Improving a minibinder against a YlbF family regulator, one trial at a time

The target is a YlbF family regulator from Syntrophomonadaceae; the sequence shown may be one domain of it.

Target sequence: MTEINPFDKAHELARSIKQCRAFKHYLAAKQAIDQHPDYKDKILKVRARQMEVNRAHILGEELPAELLSELSQELAALNQYPEIAEFFAAETHFINMFHDIQNIINGALDAELKD

Starting binder, a 72-residue minibinder: MSAEELFEFLSENLGFVVKGSDLDKFLFRVAFYINYMGFDDGDDDSSLFTPEQIEELKELRDELREKIRRRQ

A model of the two together, with the target as the first chain:
Amino acid sequence: MTEINPFDKAHELARSIKQCRAFKHYLAAKQAIDQHPDYKDKILKVRARQMEVNRAHILGEELPAELLSELSQELAALNQYPEIAEFFAAETHFINMFHDIQNIINGALDAELKD
Amino acid sequence: MSAEELFEFLSENLGFVVKGSDLDKFLFRVAFYINYMGFDDGDDDSSLFTPEQIEELKELRDELREKIRRRQ
Repeated sequence: MTEINPFDKAHELARSIKQCRAFKHYLAAKQAIDQHPDYKDKILKVRARQMEVNRAHILGEELPAELLSELSQELAALNQYPEIAEFFAAETHFINMFHDIQNIINGALDAELKD
Repeated sequence: MSAEELFEFLSENLGFVVKGSDLDKFLFRVAFYINYMGFDDGDDDSSLFTPEQIEELKELRDELREKIRRRQ
């Protein structure tokens, strides 16, 4: 009879995540940004604008089309820098994968537990 | 293009902003940024958000949690 040890499996999962292409790509892309202080500043500025828009949306406040158009243009301009475009893509891919893994765990338990 | 359509495009293609129909995915992303990318918790590698932005993310996280609790 094999004893079930979820802590061992959690360590194995963490190791698997760290060895996967999505995580390695994300770390490499982030490291490339860290070597360019001007790229980091561009990302920080756009993120400040993005958070302003996100807050207004969540609070149900009106979002002027001009503000959204300006943000879209700024993001499009940043995507012309290959390192920044790669970072945004890698970040999205990794975060989505990590979220999906959490949902697999939560979904398995939800069948036996209530919301 | 309407403001809502532009917002959805930004959410889907840049992964940073989420339309309200997927609030738990957006909450997860916000929580990920707070835990792993703030100055307060990390070294130089985790500094892609300023301390002020991290505080704003924490406020947004709390607002998102409340909105999700109240959704129909």

Every structure and every binding outcome described here is computed, and none has been measured.

1. The predicted binding call for p.Arg29Tyr together with p.Gln53Glu, tried on the starting design, is a loss. Arg29 sits in the binder's helix 2 and Gln53 in its helix 3. Neither the starting design nor this variant has a pose that can be trusted, so the contacts of these residues before and after are unknown. The first mutation swaps a positive charge for an aromatic ring, and the second adds a negative charge, but nothing in the models explains the result or separates the two. The starting design remains the best design so far.

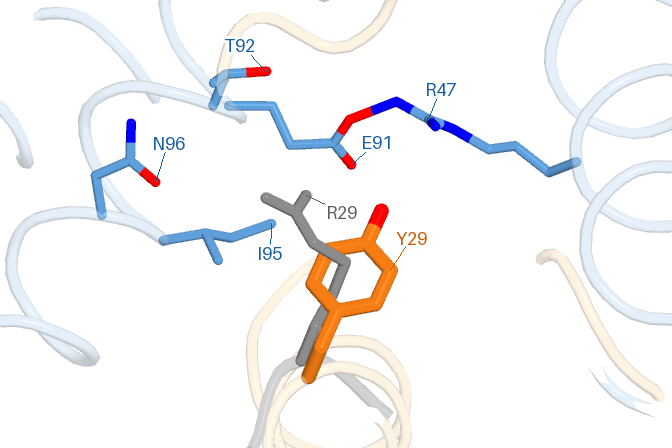
Close-up of p.Arg29Tyr, with the old binder side chain in gray, the new one in orange, and the target's Arg47, Glu91, Thr92, Ile95 and Asn96 in blue. Only one of the repeated predictions is pictured each time, with dashes for its possible hydrogen bonds; the description keeps to bonds found in a majority of the models.

2. p.Lys25Arg with p.Met37Tyr, both in the binder's helix 2: the predicted call is much better. The complex now has a confident pose, which the starting design lacks, so only the new contacts can be described. Arg25 forms a salt bridge with the target's Asp100, hydrogen-bonds to its Asn96 and lies against its His99. Tyr37 hydrogen-bonds to the target's Tyr26 and Glu91 and covers part of Lys30 and Glu91. A plausible reading is that arginine's charge suits Asp100, while tyrosine offers both a ring and a hydroxyl where methionine has neither. The mutations arrive together, so the credit cannot be divided. Both are carried forward in the new best design so far.

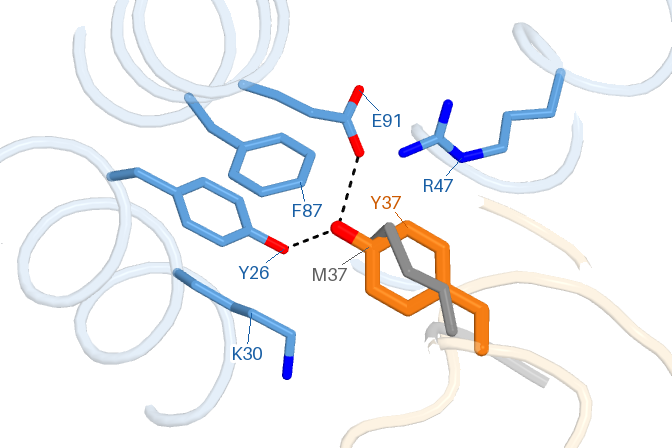
Close-up of p.Met37Tyr beside the target's Tyr26, Lys30, Arg47, Phe87 and Glu91.

3. The variant with p.Arg29Leu and p.Leu64Val is predicted to behave as a compromised binder. In helix 2, Arg29 hydrogen-bonds to the target's Thr92 and rests against its Ile95; Leu29 keeps only the Ile95 contact. In helix 3, residue 64 touches the target's Ile58 with either side chain. Elsewhere, the binder's Leu23 gains contact with Ile58, while its Glu56 leaves the target's Met51. Losing a polar partner at position 29 may contribute, since leucine cannot hydrogen-bond through its side chain, but the trial does not isolate that mutation. The best design so far is unchanged.

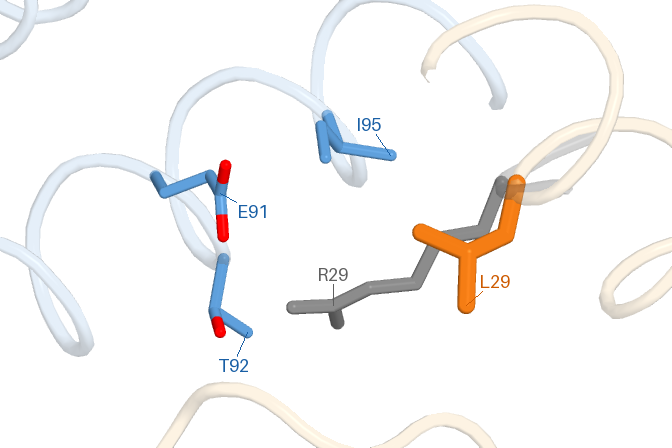
Close-up of p.Arg29Leu beside the target's Glu91, Thr92 and Ile95.

4. The predicted binding call for p.Tyr33Lys, in the binder's helix 2, is a large loss. In the best design so far, Tyr33 lies against the target's Arg47 and Glu91 and hydrogen-bonds to Glu91. With lysine, the model no longer settles on a trustworthy pose, so any new contacts are unknown. Lysine's charge could in principle suit Glu91, but it brings no aromatic surface and would sit poorly near the like-charged Arg47, which may be why the exchange fails in the prediction. Tyr33 stays.

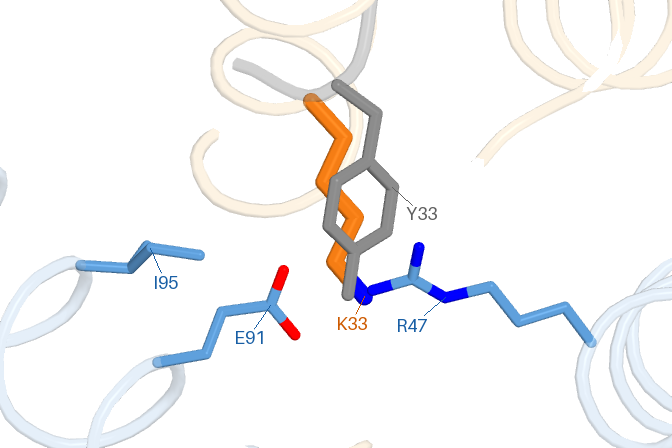
Close-up of p.Tyr33Lys beside the target's Arg47, Glu91 and Ile95.

5. p.Val17Ser, in the loop after the binder's helix 1: the predicted call is no real difference. Neither Val17 nor Ser17 holds a steady contact with the target, which fits the flat result. There are small shifts elsewhere: the binder's Leu14 comes to rest on the target's Val46, while Tyr33 loses its packing against Glu91 and the backbone of Ser46 loses its hydrogen bond to Lys30. The mutation is not carried forward, and Val17 remains.

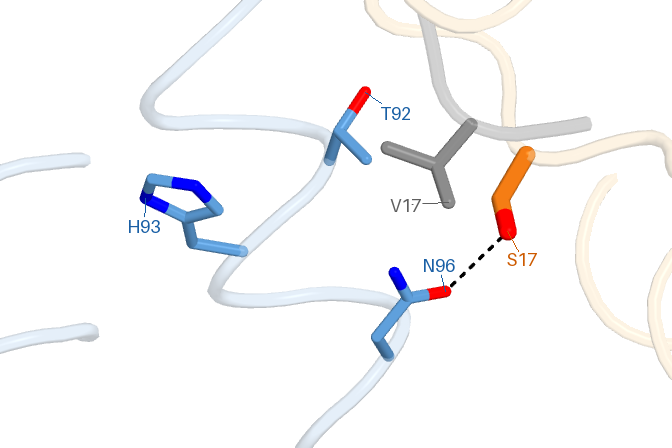
Close-up of p.Val17Ser, with the target's Thr92, His93 and Asn96 drawn.

6. The variant p.Phe49Leu is predicted to behave as a weaker binder than the best design so far. Phe49 lies in the loop before the binder's helix 3, where its ring covers the target's Arg47 and Met51. Leu49 still reaches Arg47 but not Met51. The binder's Val18 gains contact with the target's Ile58, without making up the difference in the prediction. The likely reason is size: leucine is also hydrophobic, but smaller and without a ring. Phe49 is kept.

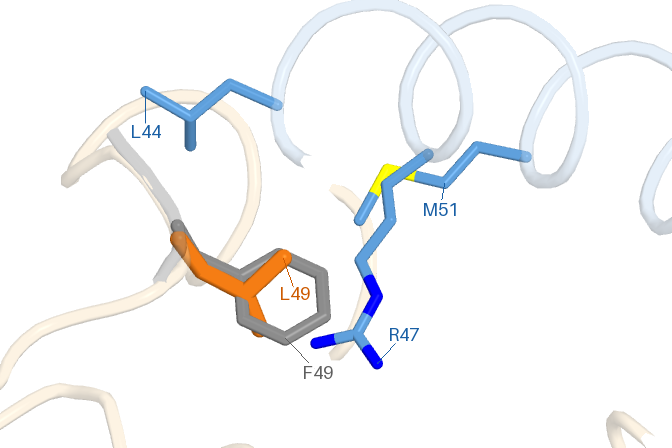
Close-up of p.Phe49Leu beside the target's Leu44, Arg47 and Met51.

7. The predicted binding call for p.Asn13Gln with p.Tyr37Val is a loss. Asn13, in the binder's helix 1, has no steady contact, and Gln13 only grazes the target's Phe88. The change in helix 2 is larger: Tyr37 hydrogen-bonds to the target's Tyr26 and Glu91 and covers Lys30 and Glu91, whereas Val37 makes only slight contact with Tyr26. The binder's Phe7 gains Leu68 and its Phe32 gains Tyr26, but Phe49 and Glu56 both leave Met51. Valine's lack of a polar group is a reasonable suspect, though the paired mutation leaves this unproven. Neither change is carried forward.

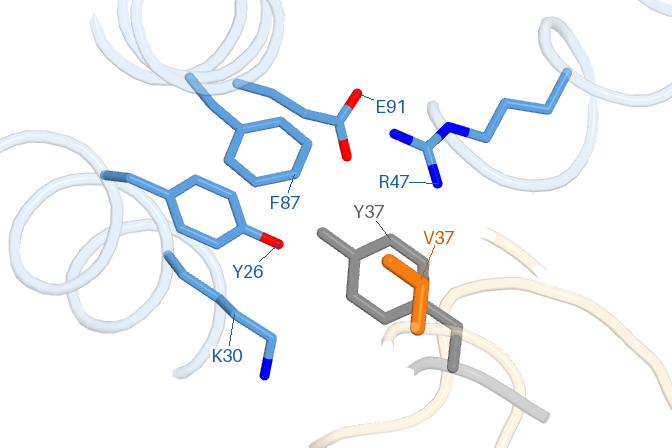
Close-up of p.Tyr37Val beside the target's Tyr26, Lys30, Arg47, Phe87 and Glu91.

8. p.Ser46Gln with p.Leu64Phe: the predicted call is worse. Residue 46 is in the loop before helix 3, and its backbone hydrogen-bonds to the target's Lys30 with either side chain. In helix 3, Leu64 touches the target's Ile58, and Phe64 touches both Ile58 and Leu59. The one contact lost is between the binder's Gln53 and the target's Met51. These changes do not clearly explain the drop, and the larger ring at position 64 brings no predicted benefit despite its extra neighbor. The best design so far stands.

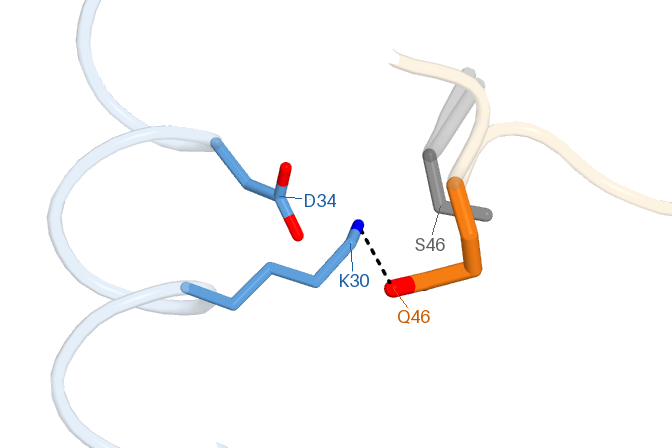
Close-up of p.Ser46Gln beside the target's Lys30 and Asp34.

9. The variant with p.Gln53Tyr and p.Leu57Val, both in the binder's helix 3, is predicted to be a severely compromised binder. Beforehand, the side chain of Gln53 hydrogen-bonds to the backbone of the target's Leu44 and rests on Met51, which Leu57 also touches. Afterwards there is no reliable pose from which to read contacts. Tyrosine is much bulkier than glutamine and valine is smaller than leucine, so either change could disturb the fit around Met51; the trial cannot say which matters more. Both original residues stay.

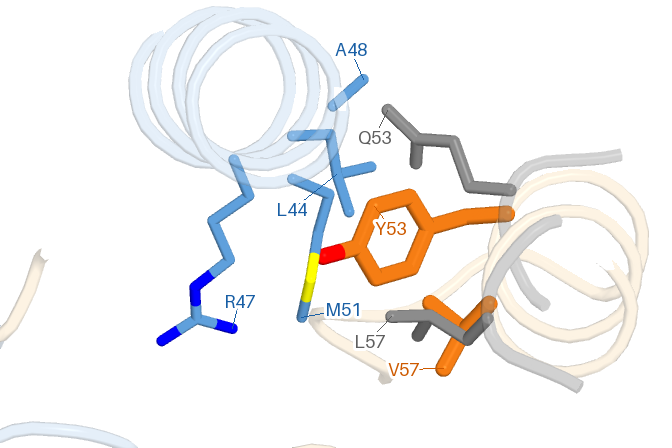
Close-up of p.Gln53Tyr and p.Leu57Val beside the target's Leu44, Arg47, Ala48 and Met51.

10. The predicted binding call for p.Phe28Trp, in the binder's helix 2, is a loss. Phe28 nestles among the target's Ile95, Phe98, His99 and Gln102. Trp28 keeps the last three but loses Ile95. Contacts appear elsewhere: the binder's Leu6 meets Ser72, Leu14 meets Gln50, and the backbone of Val18 hydrogen-bonds to His57. They do not rescue the prediction. Both side chains are aromatic, so the greater bulk of tryptophan is the likelier problem. Phe28 remains.

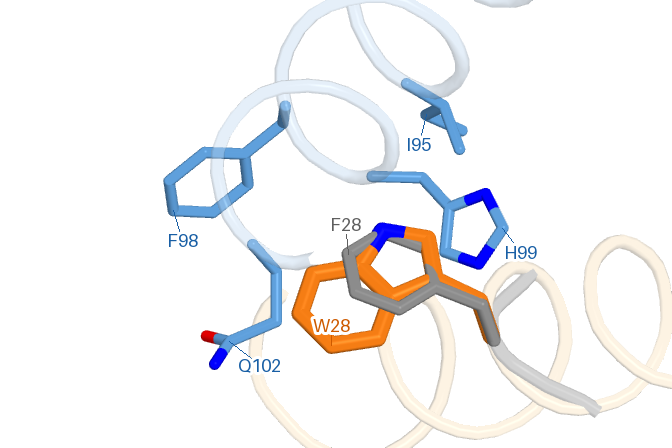
Close-up of p.Phe28Trp beside the target's Ile95, Phe98, His99 and Gln102.

11. p.Leu14Ile with p.Glu59Leu: the predicted call is no real difference. In the loop after helix 1, Leu14 rests on the target's Leu75. Ile14 keeps that contact, adds Gln50 and Phe88, and gains a hydrogen bond from its backbone to Thr92. In helix 3, Glu59 sits only loosely near the target's Arg55, and Leu59 has no steady contact. The backbones of the binder's Phe16 and Val18 also gain hydrogen bonds to Asn54, and Val18 meets His57. Why these additions bring no predicted gain is not evident from the contacts. Neither mutation is carried forward.

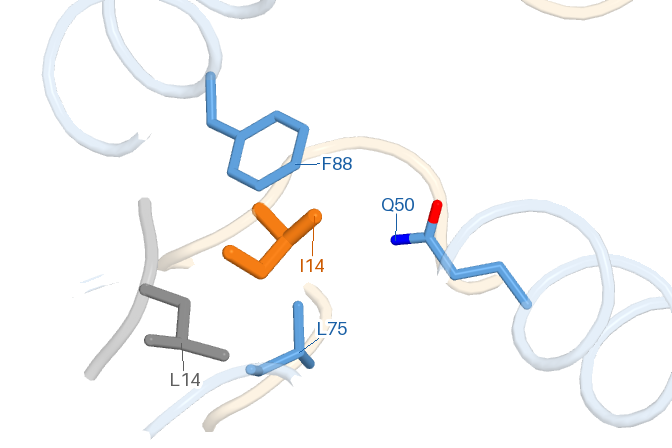
Close-up of p.Leu14Ile, with the old binder laid onto the new pose, beside the target's Gln50, Leu75 and Phe88.

12. The variant with p.Phe7Asn and p.Lys67Val is predicted to be equivalent to the best design so far. In the binder's helix 1, Phe7 rests on the target's Val53, whereas Asn7 hydrogen-bonds to His57. In helix 3, the side chain of Lys67 hydrogen-bonds to the backbone of Ile58, and Val67 only skims that residue. One possible reading is that the new polar contact at position 7 offsets what is lost, but the pair hides the separate effects. Phe7 and Lys67 are retained.

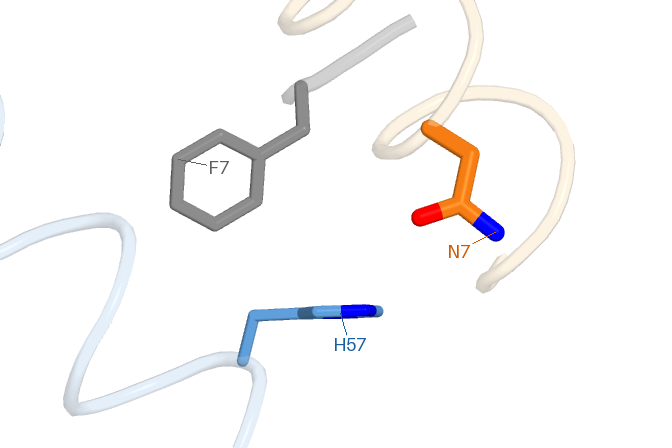
Close-up of p.Phe7Asn, with the old binder laid onto the new pose, beside the target's His57.

13. The predicted binding call for p.Phe9His with p.Val17Ile is a gain. Residue 9, in helix 1, has no steady target contact before or after. Residue 17, in the following loop, goes from none as valine to resting on the target's Gln50, Val53 and Leu71 as isoleucine. The binder's Ala3, Leu6 and Phe7 also gain Ala65, Ser69 and Leu68 respectively, while Tyr37 loses its hydrogen bond to Glu91 and Glu63 its salt bridge with Arg55. Isoleucine's slightly larger hydrophobic side chain may explain the new contacts at position 17, but a contribution from His9 cannot be excluded. Both mutations are carried forward in the new best design so far.

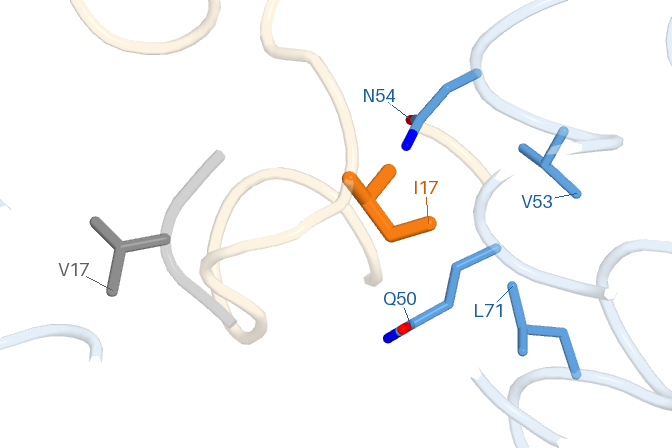
Close-up of p.Val17Ile, with the old binder laid onto the new pose, beside the target's Gln50, Val53, Asn54 and Leu71.

14. p.Ala3Ser, near the start of the binder's helix 1: the predicted call is worse. Ala3 rests on the target's Ala65. Ser3 loses that contact and has only weak ones with Leu63 and Leu68. The binder's Tyr37 regains its hydrogen bond to Glu91, but the backbones of Phe16 and Val18 lose theirs to Asn54, and Val18 also leaves His57. Serine is close to alanine in size, so its polar hydroxyl, set among hydrophobic target residues, is the more likely drawback. Ala3 stays.

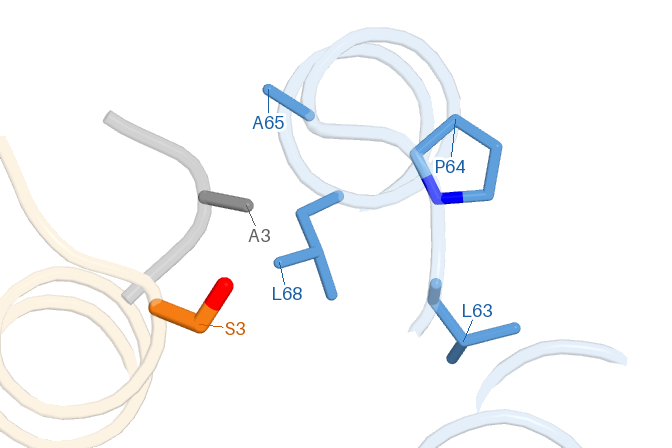
Close-up of p.Ala3Ser beside the target's Leu63, Pro64, Ala65 and Leu68.

15. The variant p.Leu14Asp, in the loop after the binder's helix 1, is predicted to behave as an improved binder. Leu14 rests on the target's Leu75. Asp14 keeps contact with Leu75 and adds a hydrogen bond to Gln50. The probable benefit is that aspartate gives the polar Gln50 a partner that leucine's side chain cannot provide. This mutation is made alone, so the predicted gain belongs to it. Asp14 is carried forward in the new best design so far.

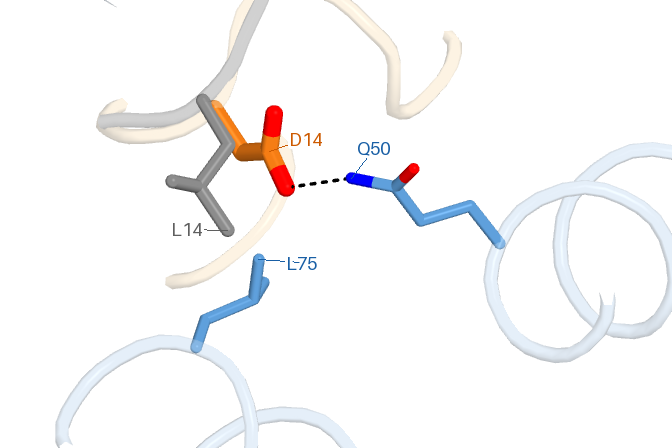
Close-up of p.Leu14Asp beside the target's Gln50 and Leu75.

16. The predicted binding call for p.Phe7Ile, in the binder's helix 1, is a large loss. Phe7 touches the target's Val53, His57, Leu63 and Leu68; Ile7 keeps all but Val53. The effects spread along the helix: Ala3 and Leu6 both lose Ala65, and Leu10 loses Leu68. The binder's Phe26 gains Ile58 and its Glu63 a salt bridge with Arg55, without compensating in the prediction. The loosening of neighboring helix 1 residues may matter more than the single contact lost at position 7. Phe7 remains.

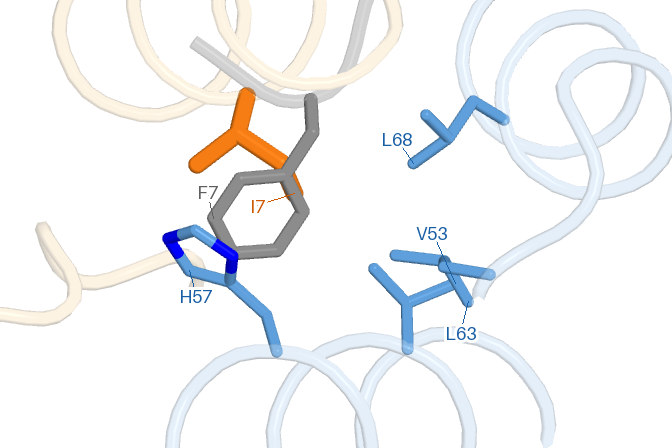
Close-up of p.Phe7Ile beside the target's Val53, His57, Leu63 and Leu68.

17. p.Phe7Leu, at the same helix 1 position: the predicted call is no real difference. Leu7, like Ile7, keeps the target's His57, Leu63 and Leu68 and gives up Val53. Here, however, the neighboring contacts of helix 1 hold. Losing Val53 therefore cannot by itself account for the large drop with isoleucine. Leucine's flexible hydrophobic side chain seems to be an adequate substitute for the ring. With no predicted gain, the mutation is not carried forward.

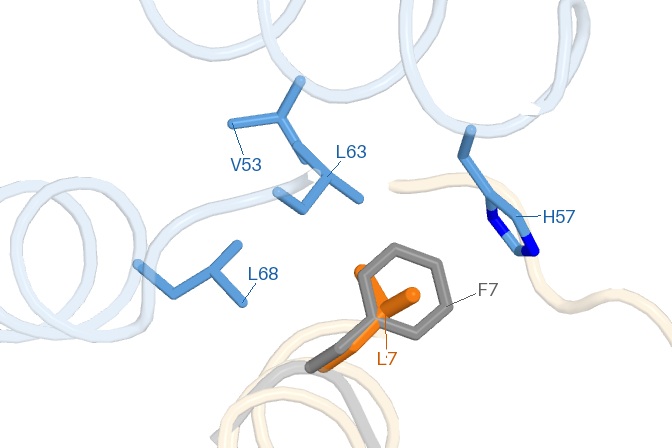
Close-up of p.Phe7Leu beside the target's Val53, His57, Leu63 and Leu68.

18. The variant with p.Phe7Leu and p.His9Glu, both in the binder's helix 1, is predicted to be equivalent to the best design so far. Leu7 keeps the target's His57 and Leu68 but loses Val53 and Leu63. His9 has only a faint contact with the target's Ser72, and Glu9 has no steady one. The binder's Ile17 also leaves Val53. The flat result suggests that position 9 has little direct role, in keeping with its sparse contacts. Neither mutation is carried forward.

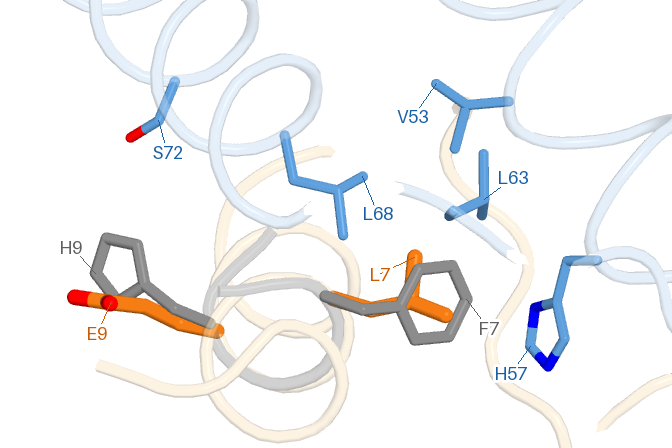
Close-up of p.Phe7Leu and p.His9Glu beside the target's Val53, His57, Leu63, Leu68 and Ser72.

The best design overall is therefore the one from trial 15. It carries p.Lys25Arg, p.Met37Tyr, p.Phe9His, p.Val17Ile and p.Leu14Asp, has a confident modelled interface, and is predicted to bind far better than the starting design.

Final binder: MSAEELFEHLSENDGFIVKGSDLDRFLFRVAFYINYYGFDDGDDDSSLFTPEQIEELKELRDELREKIRRRQ

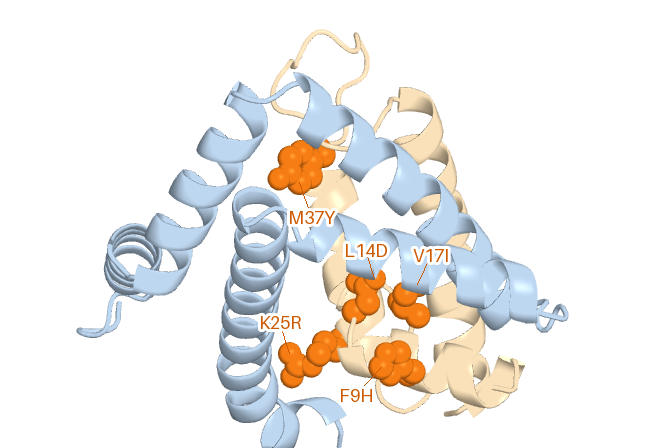
The whole final complex, with the target in pale blue, the binder in pale orange, and the side chains that differ from the start as orange spheres.

What this target wants from a binder

The predictions favor a helix 2 that combines aromatic rings with well-placed charge. Tyr33 is the clearest case: it meets the target's Arg47 and Glu91, and lysine there is predicted to be very costly. Phe28 suits the pocket around Ile95, Phe98, His99 and Gln102 better than the bulkier tryptophan. Arg25, facing Asp100 and Asn96, and Tyr37, near Tyr26 and Lys30, came in together with a large predicted gain, so their separate shares are unknown. Arg29 reaches Glu91, Thr92 and Ile95; tyrosine and leucine there both accompanied losses, each alongside another mutation.

Helix 1 should offer a hydrophobic face to Val53, Leu63, Ala65 and Leu68. Position 3 favors small, nonpolar alanine over serine. Position 7 accepts phenylalanine or leucine but not isoleucine; asparagine was neutral in an earlier design, alongside another change. Position 9 appears permissive.

In the loops, Asp14 pairs with Gln50 while keeping Leu75, and is favored on its own evidence. Ile17 fills space near Gln50 and Val53, though its gain came with His9. Phe49 is preferred to leucine over Arg47.

Helix 3 is less certain, because its mutations were always paired with others. Still, keeping Gln53, Leu57 and Leu64 is the cautious choice: every variant that altered them was predicted to be worse.

What to avoid, then, is lysine in place of Tyr33, extra bulk at Phe28, polarity at Ala3 and isoleucine at position 7. It is also unwise to count contacts as proof of progress, since several variants gained neighbors without any predicted gain in binding.